Engineer: The target is a GFA family protein, and our nanobody's site spans several strands and their neighbouring loops.

Target sequence: MTEKSALTGGCLCGAVRYRCPEPPSPGALCHCTSCRRAAGAHAVAWFTVPDSTLVFTHGQPVIFKSSPPVERSFCARCGTQLTYRNQRWPGEVDITVGSLDEPARVAPTAHIWMQDAAAWDKPGDGLPRHPRSRLDPTA

Starting nanobody: QVQLQESGGGLVQAGGSLRLSCAASGNPLSGMLVGWYRQAPGKEREFVAGIFLDVTFYADSVKGRFTISRDNAKNTVYLQMNSLKPEDTAVYYCAAKIGIFHDEYWGQGTQVTVSS

Predicted complex (target, then binder):
């Protein structure tokens, strides 16, 4: 992975900065209650990279264990949500698209957990909308 | 749709080696996180090894003994298991993801039995 193809990002206040590769797989907008509450937002866009390829170039985020397998991280100073990890699938990390310096480089391709979306939240972007996860076992 | 098929399991003496294969049909594995998991009788399924892009990672219990690799031309992921111990006895499952959260595909599993 060359630095010229790398993505950079960080929190609002600049205390936490990171670098990572471009993701190999599609991202999604998550409307689940946990993502909404953690970010204080109607939905959160995420993308995924190998965990070892995410490098914090300045500072370190604080970790919140939101459930037994799940860790979320954020900037201790300004609160920007940064990462999501599920211990059942070690080796990957999800990163908020909103914390990227160039979020247009990572476009989400679906909405997930629409069953938890606020009733007024009606996406008009034409992307697939899933009540829960992106795929069920039969898809 | 991705369909995963494991092979290469069997009975081996302690100290021996086996190579498991996970062949995929439908979609390429090259862009996916692919992992091996195992489940011994009466125990929860546990992570063994994974590969995502060119990055490999292993459970502590298998580091130095197991090697995961991928052959993109054959759309196959391998688990080379050396220095096998009786505690490695389990059904080994290949699994893959296509996205963030819940896009999971699982194989049927292959039995590995290590005799003392």
């Amino acid at each position: 992975m060359t630095e010229k193809s790398a993505l950079t990002g960080g929190c609002l206040c600049g205390a936490v900065r990171y670098r990572c590769p471009e993701p190999p797989s599609p991202g999604a907008l998550c409307h689940c209650t946990s993502c909404r509450r953690a970010a204080g937002a109607h939905a959160v866009a995420w993308f995924t990279v190998p965990d070892s390829t995410l490098v914090f170039t300045h500072g370190q985020p604080v970790i919140f264990k939101s459930s037994p397998p799940v860790e979320r991280s954020f900037c201790a100073r300004c609160g920007t949500q940064l990462t999501y990890r599920n211990q059942r699938w070690p080796g990957e990390v999800d990163i908020t698209v909103g914390s990227l310096d160039e979020p247009a480089r990572v476009a989400p391709t679906a909405h997930i957990w629409m069953q938890d979306a606020a009733a007024w939240d009606k996406p008009g972007d034409g992307l697939p909308r899933h009540p829960r996860s992106r795929l069920d076992p039969t898809a | 749709q991705v369909q995963l098929q494991e092979s290469g399991g069997g009975l081996v003496q302690a100290g021996g080696s086996l190579r498991l294969s996970c062949a995929a049909s439908g979609n390429p594995l090259s862009g996916m996180l692919v992992g091996w998991y195992r489940q011994a009788p009466g125990k929860e399924r546990e992570f063994v090894a994974g590969i995502f892009l060119d990055v490999t990672f292993y459970a502590d219990s298998v580091k130095g003994r197991f090697t995961i690799s991928r052959d993109n031309a054959k759309n196959t992921v391998y688990l080379q298991m050396n220095s096998l111990k009786p505690e490695d006895t389990a059904v080994y499952y290949c699994a893959a993801k296509i996205g963030i959260f819940h896009d999971e595909y699982w194989g049927q599993g292959t039995q590995v039995t290590v005799s003392s």

Analyst: The structures and binding changes all come from a computational model, not from measurement. Numbering is sequential along each chain, without an antibody scheme.

Engineer: The first mutant has F52L and K97H. In CDR2, F52 packs against target P24, T48, V49, P50 and E92. In CDR3, K97 touches target W89 and salt-bridges E92. Does predicted binding get better or worse?

Analyst: Most likely neither, so we keep the starting design. L52 retains only the prolines, and H97 hydrogen-bonds to E92. A new salt bridge from binder E104 to target R88 may offset the losses.

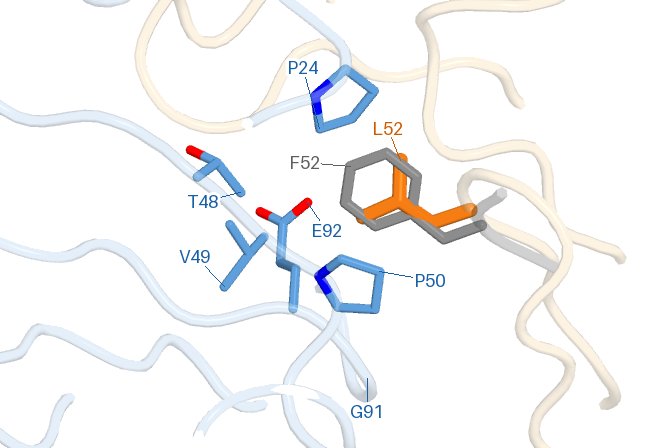
F52L near target P24, P50 and E92, with the old side chain gray, the new one orange and target residues blue. Dashes in these pictures mark polar contacts in a single prediction; some don't hold up in repeat predictions, and the text doesn't count them.

Engineer: Binder L53 touches target P24 and P50, while I100 touches target A28, W46, F47 and D94. Should L53I with I100F be avoided?

Analyst: Not necessarily; the pair is predicted to be neutral, and isn't kept. I53 holds both prolines and F100 meets target W46, D94 and I112, apparently exchanging comparable packing.

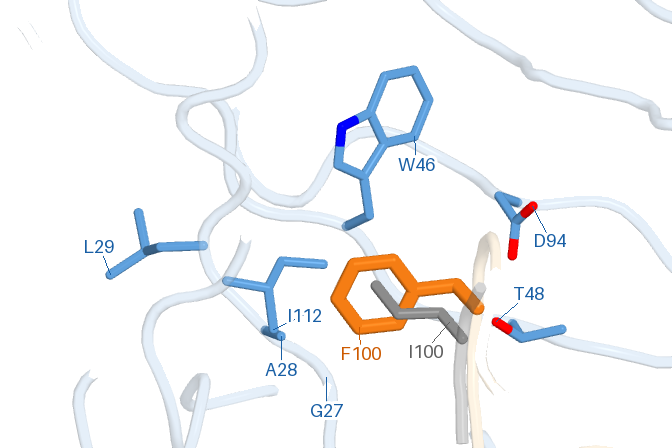
I100F near target W46, D94 and I112.

Engineer: In CDR3, F101 sits against target C30, W46, Y84 and I112. Describe the change in predicted affinity from F101L.

Analyst: It holds steady, and the starting design stays. Leucine loses W46 but reaches the others, which seems enough hydrophobic contact in this setting.

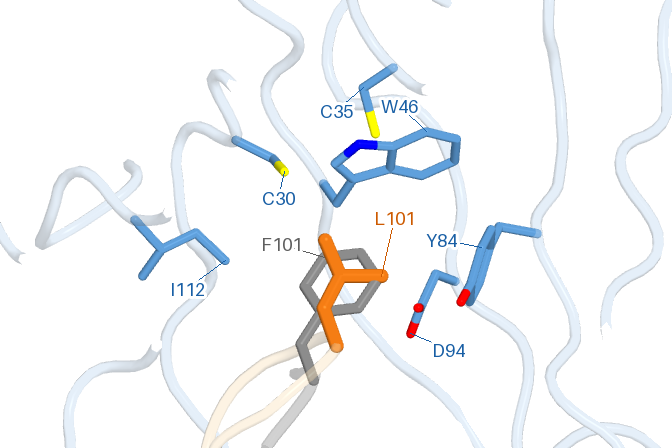
F101L among target C30, W46, Y84 and I112.

Engineer: Next come K97H, I98L, I100N and H102E, all in CDR3. K97 pairs with target E92, I98 grazes R134, I100 lies against W46 and D94, and H102 touches W113 and S133. Would this mutant bind more weakly or more strongly?

Analyst: More strongly, the model predicts, making it the best design so far. H97 hydrogen-bonds to target E92, N100 to E92 and D94. L98 packs against target R134 and L135, and E102 salt-bridges R134. Giving those charged groups polar partners probably helps, though no single mutation can be credited.

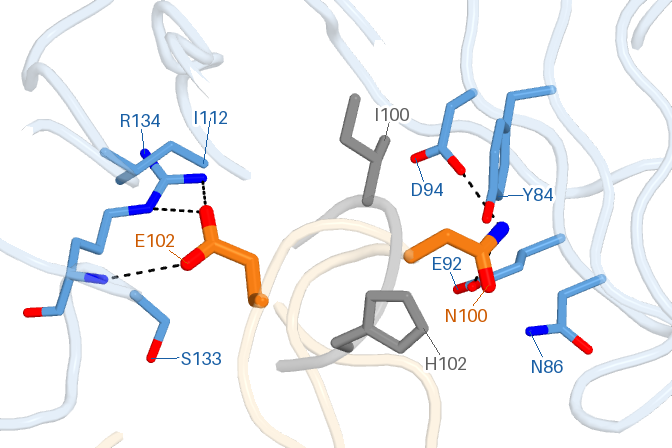
I100N and H102E near target E92, D94 and R134, with the old binder laid onto the new pose.

Engineer: Binder F52 still covers the target patch around P24 and P50. Does binding to the target get worse or better with F52Q?

Analyst: Far worse, by prediction. Glutamine keeps target P24, V49 and P50 but loses T48 and E92. A polar amide probably suits this largely nonpolar patch poorly.

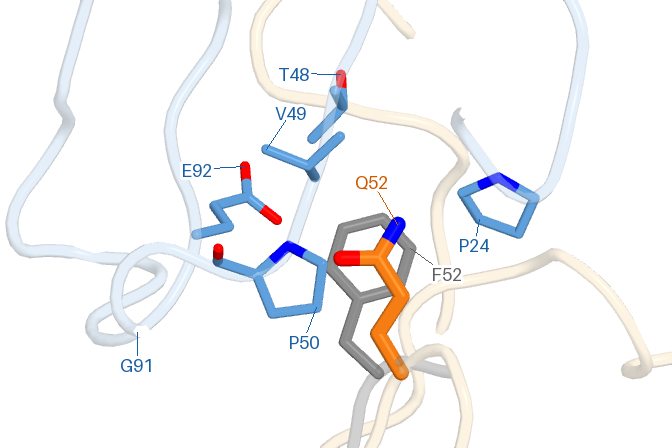
F52Q beside target P24, V49 and P50.

Engineer: In CDR2, F57 rests on target G91. Should we avoid F57L?

Analyst: Not necessarily; expected binding is similar, though F57 stays. Leucine rests on target P90 instead, suggesting this loop doesn't require an aromatic partner.

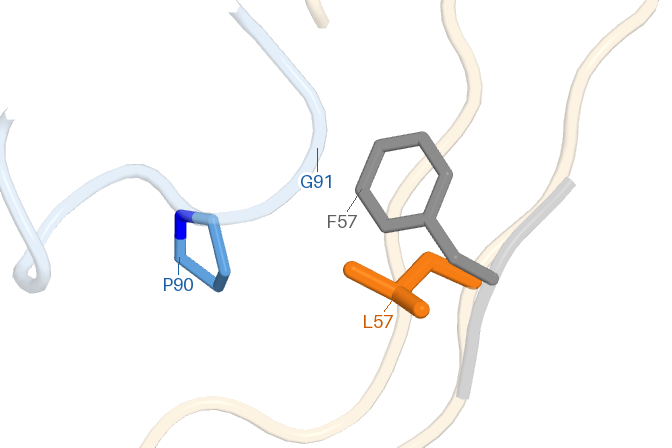
F57L beside target P90 and G91.

Engineer: Consider N27K, G31D, L53Y and D103G. N27 touches target L135, G31's backbone bonds to S25, L53 covers P24 and P50, and D103 hydrogen-bonds to S133 near D136. How does predicted affinity change?

Analyst: It stays level, so none is kept. Those contacts fade or vanish, except that Y53 holds P24. Removing the like charge near target D136, plus added contacts with W89, may compensate.

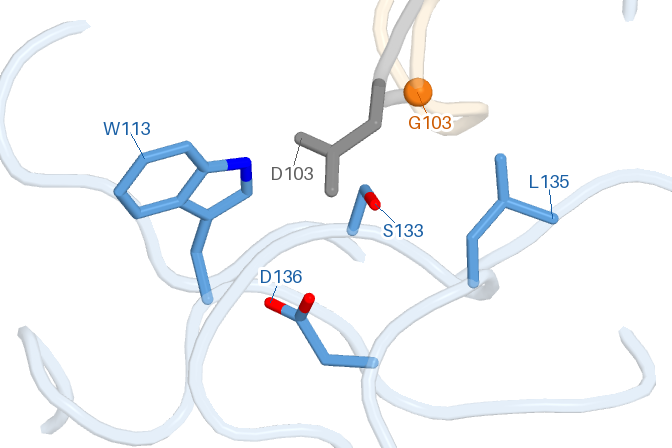
D103G near target S133, L135 and D136.

Engineer: Binder A96 only brushes target W89. Would A96Y weaken or strengthen binding?

Analyst: Weaken it, the model suggests. Tyrosine reaches target L135, so the contacts don't explain the decline.

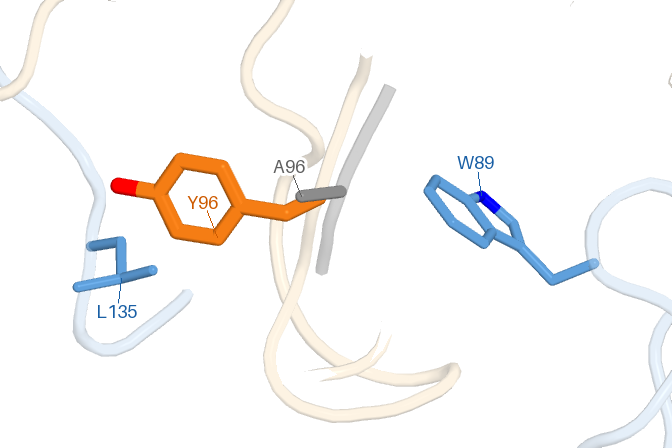
A96Y with target W89 and L135.

Engineer: Now G31T with F52L. In CDR1, G31 bonds through its backbone to target S25, while F52 spans P24, T48, V49, P50 and E92. Is modelled binding better or worse?

Analyst: Better, and this becomes the best design so far. T31 keeps the bond and adds packing against S25, while L52 retains V49, P50 and E92. Unlike glutamine, leucine keeps the patch nonpolar, which may matter, but the two mutations' contributions can't be separated.

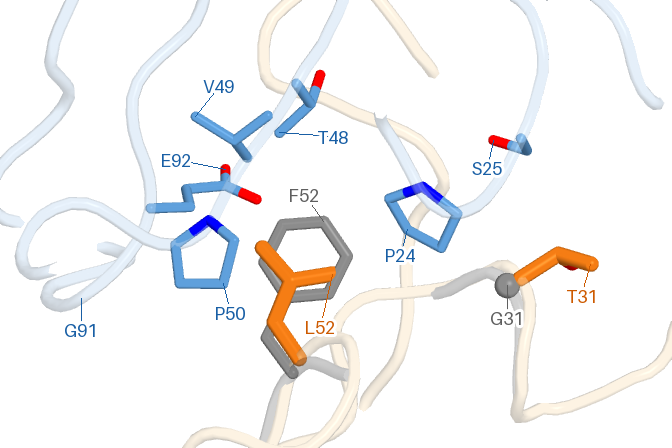
F52L and G31T near target S25, V49 and P50.

Engineer: Binder V55 touches target P50, and H97 packs against W89 while hydrogen-bonding to E92. Should V55M with H97V be avoided?

Analyst: Yes, predicted binding drops sharply, and the model can't place the nanobody reliably. Valine's side chain cannot bond to E92, a plausible cause, though methionine may contribute.

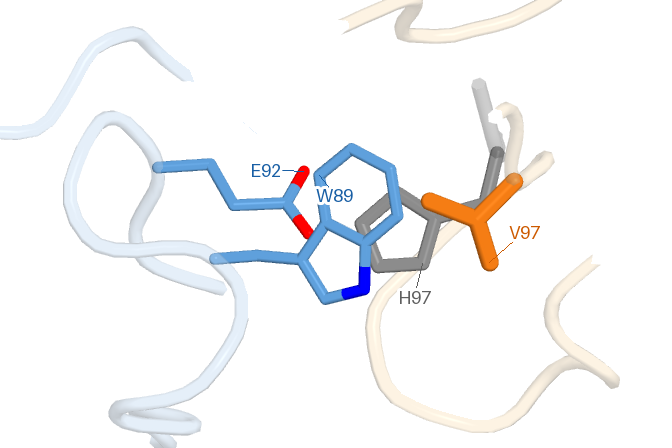
H97V with target W89 and E92.

Engineer: Binder T31 bonds to target S25, and F101 now contacts C30, C35, W46, Y84 and D94. What do T31V and F101L do to predicted affinity?

Analyst: It falls. V31 loses the backbone bond to S25, and L101 loses D94. Either could matter, since the neutral result for F101L comes from the original CDR3.

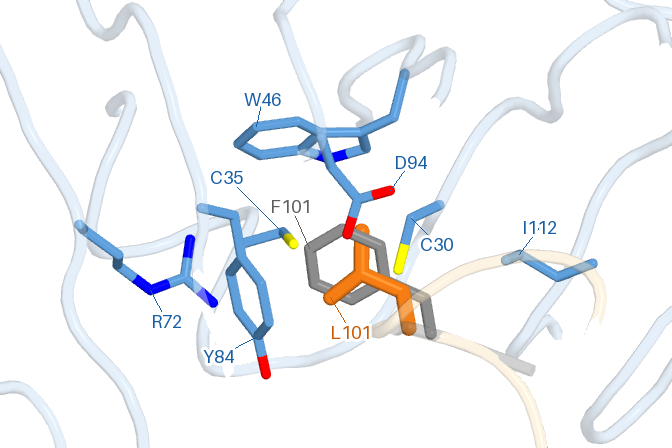
F101L among target C30, W46, Y84 and D94.

Engineer: Take S30T, F57Y, N100I and F101L. S30 grazes target P24, F57 covers P90 and G91, N100 bonds to E92 and D94, and F101 sits against W46 and Y84. Weaker or stronger?

Analyst: Weaker, by prediction. T30 and Y57 preserve their contacts, but I100 loses the side-chain hydrogen bonds and L101 shifts to target C32 and W113. The disturbed CDR3 is the likelier cause.

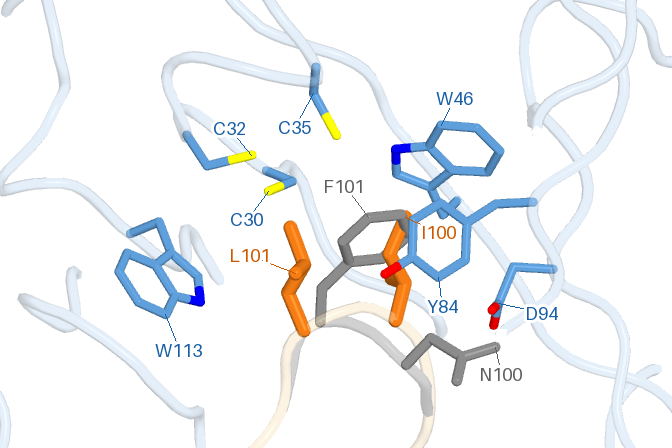
F101L and N100I near target W46, D94 and W113.

Engineer: Next are L33F, L52T, V55M and D103E. L33 touches target W89 and E92, L52 and V55 share P50, and D103 salt-bridges R132. Does binding improve or worsen?

Analyst: It is predicted to worsen greatly. F33 spreads onto the patch around target V49, T52 keeps only P50, M55 adds T53, and E103 loses the salt bridge. Crowding, polarity at binder position 52 and the lost charge pair could all contribute.

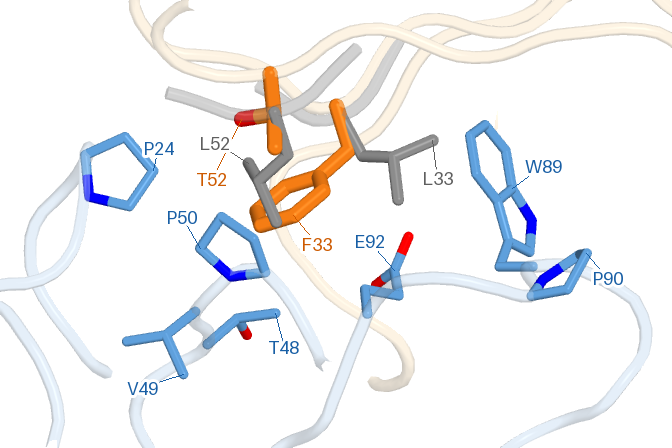
L33F and L52T near target V49, P50 and W89.

Engineer: Binder H97 hydrogen-bonds to target E92, and binder E104 to target W89. Should H97R with E104A be avoided?

Analyst: Yes, computed binding drops. R97 salt-bridges E92, but A104 cannot hydrogen-bond to W89, and binder L33 loses that tryptophan. The new charge pair apparently doesn't compensate.

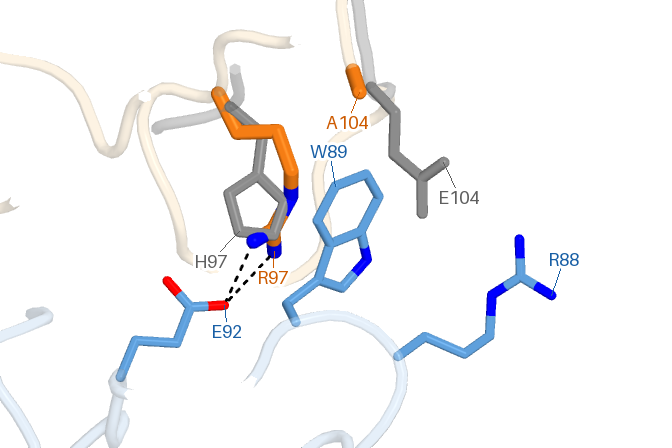
H97R and E104A beside target R88, W89 and E92.

Engineer: Now D54R, V55T, A95H and Y105S. D54 has no stable partner, while V55, A95 and Y105 touch target P50, W89 and L135 respectively. Describe the effect on predicted affinity.

Analyst: It falls steeply. R54 only skims target E22 and P23, T55 and H95 keep their partners, and S105 loses contact. Lost packing on L135 and more polar groups against nonpolar surfaces may share the blame.

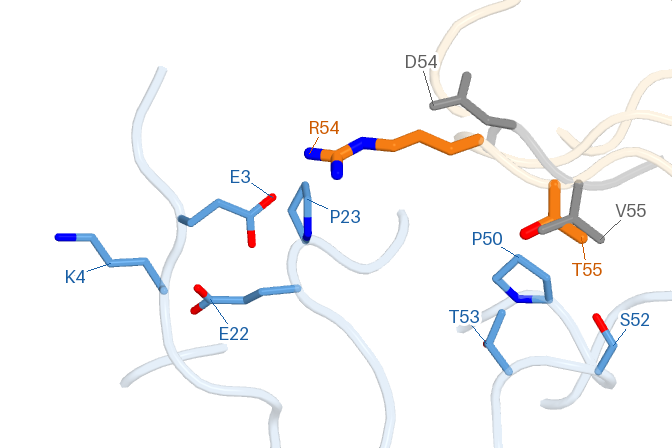
V55T and D54R near target E22, P23 and P50.

Engineer: In CDR1, L33 lies against target W89 and E92. Would L33T bind more weakly or more strongly than the best design so far?

Analyst: More strongly, the model predicts, so it is carried forward. Threonine keeps both contacts and adds a hydrogen bond to E92, while binder L52 trades target E92 for P24 and T48. A small hydroxyl-bearing side chain probably suits the carboxylate better than leucine does.

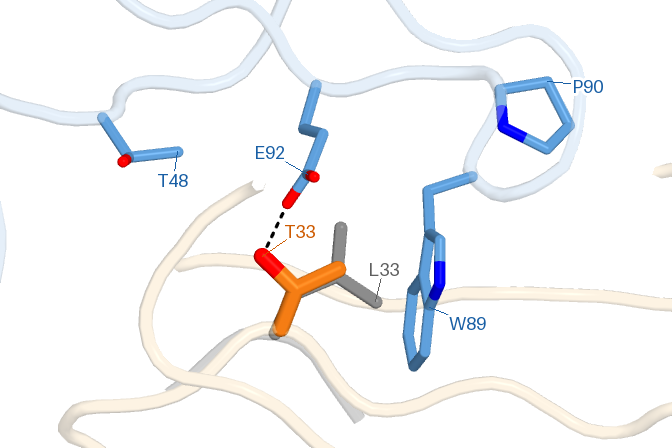
L33T beside target W89 and E92.

Engineer: Binder Y105 touches target L135 and hydrogen-bonds to D136. Is Y105Q one to avoid?

Analyst: Not necessarily; it is predicted to be neutral, and Y105 stays. Glutamine merely brushes L135, while binder Q1 gains target P137. The tyrosine's contacts seem dispensable.

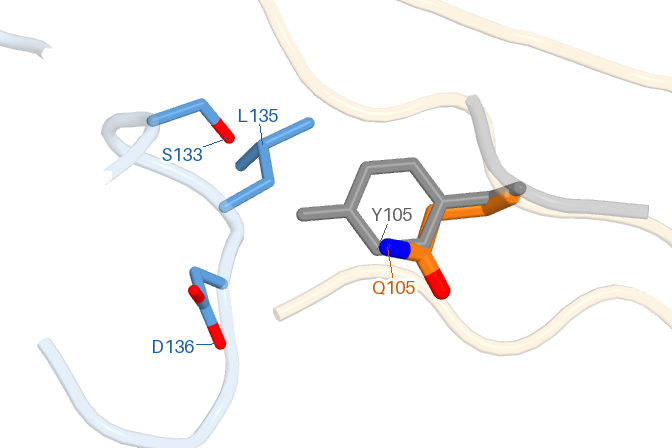
Y105Q near target L135 and D136.

Engineer: Consider N27D, V55Y, G99R and D103I. N27 touches target L135, V55 touches P50, G99 grazes T48, E92 and D94, and D103 pairs with R132. What happens to predicted affinity?

Analyst: It falls. Y55 adds target T53 and R99 bonds to S25 and P26, but D27 loses contact, I103 loses the salt bridge, and binder L98 loses its backbone bond to target T48. The losses apparently outweigh the gains.

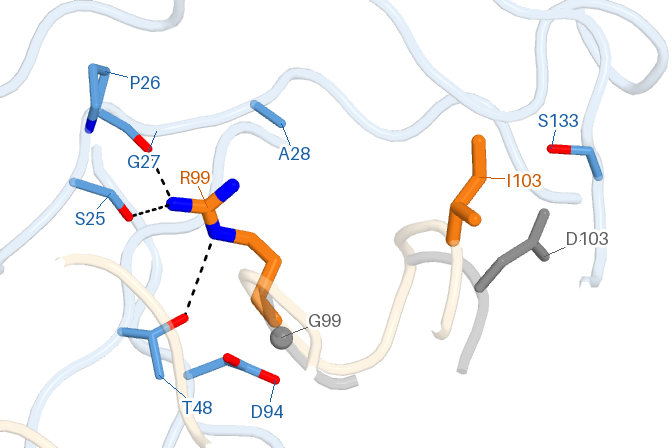
G99R and D103I near target S25, P26 and S133.

Engineer: Which design is best overall?

Analyst: The one carrying G31T, L33T, F52L, K97H, I98L, I100N and H102E. It is predicted to bind far better than the start, with a confidently modelled interface.

Final nanobody: QVQLQESGGGLVQAGGSLRLSCAASGNPLSTMTVGWYRQAPGKEREFVAGILLDVTFYADSVKGRFTISRDNAKNTVYLQMNSLKPEDTAVYYCAAHLGNFEDEYWGQGTQVTVSS

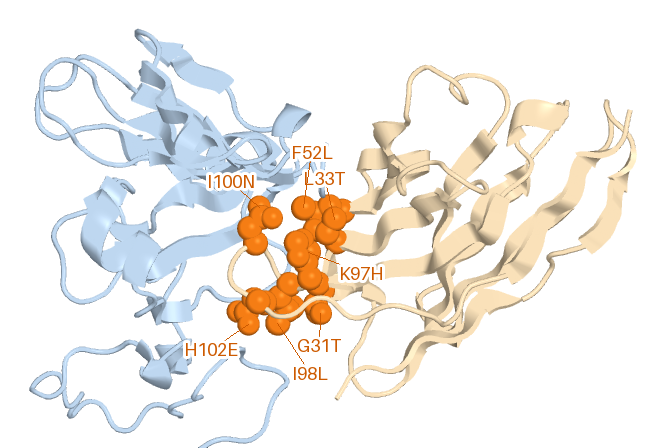
The final complex, with the target pale blue, the binder pale orange and side chains that differ from the start as orange spheres.

Engineer: What does this target want from a binder?

Analyst: The predictions favor hydrogen-bond donors around target E92 and D94, supplied by binder T33, H97 and N100, though only T33's benefit is isolated. They also favor acidic side chains at binder positions 102, 103 and 104, facing target R134, R132 and R88. Nonpolar packing surrounds these: binder L52 against target V49 and P50, binder F101 against target W46 and Y84, and binder L98 against target L135. Binder positions 57 and 105 tolerate some change.

The predictions argue against a polar residue at binder position 52 and tyrosine at 96. Less certainly, because those mutations come in groups, they also disfavor replacing the donors at 97 and 100 with hydrophobic side chains.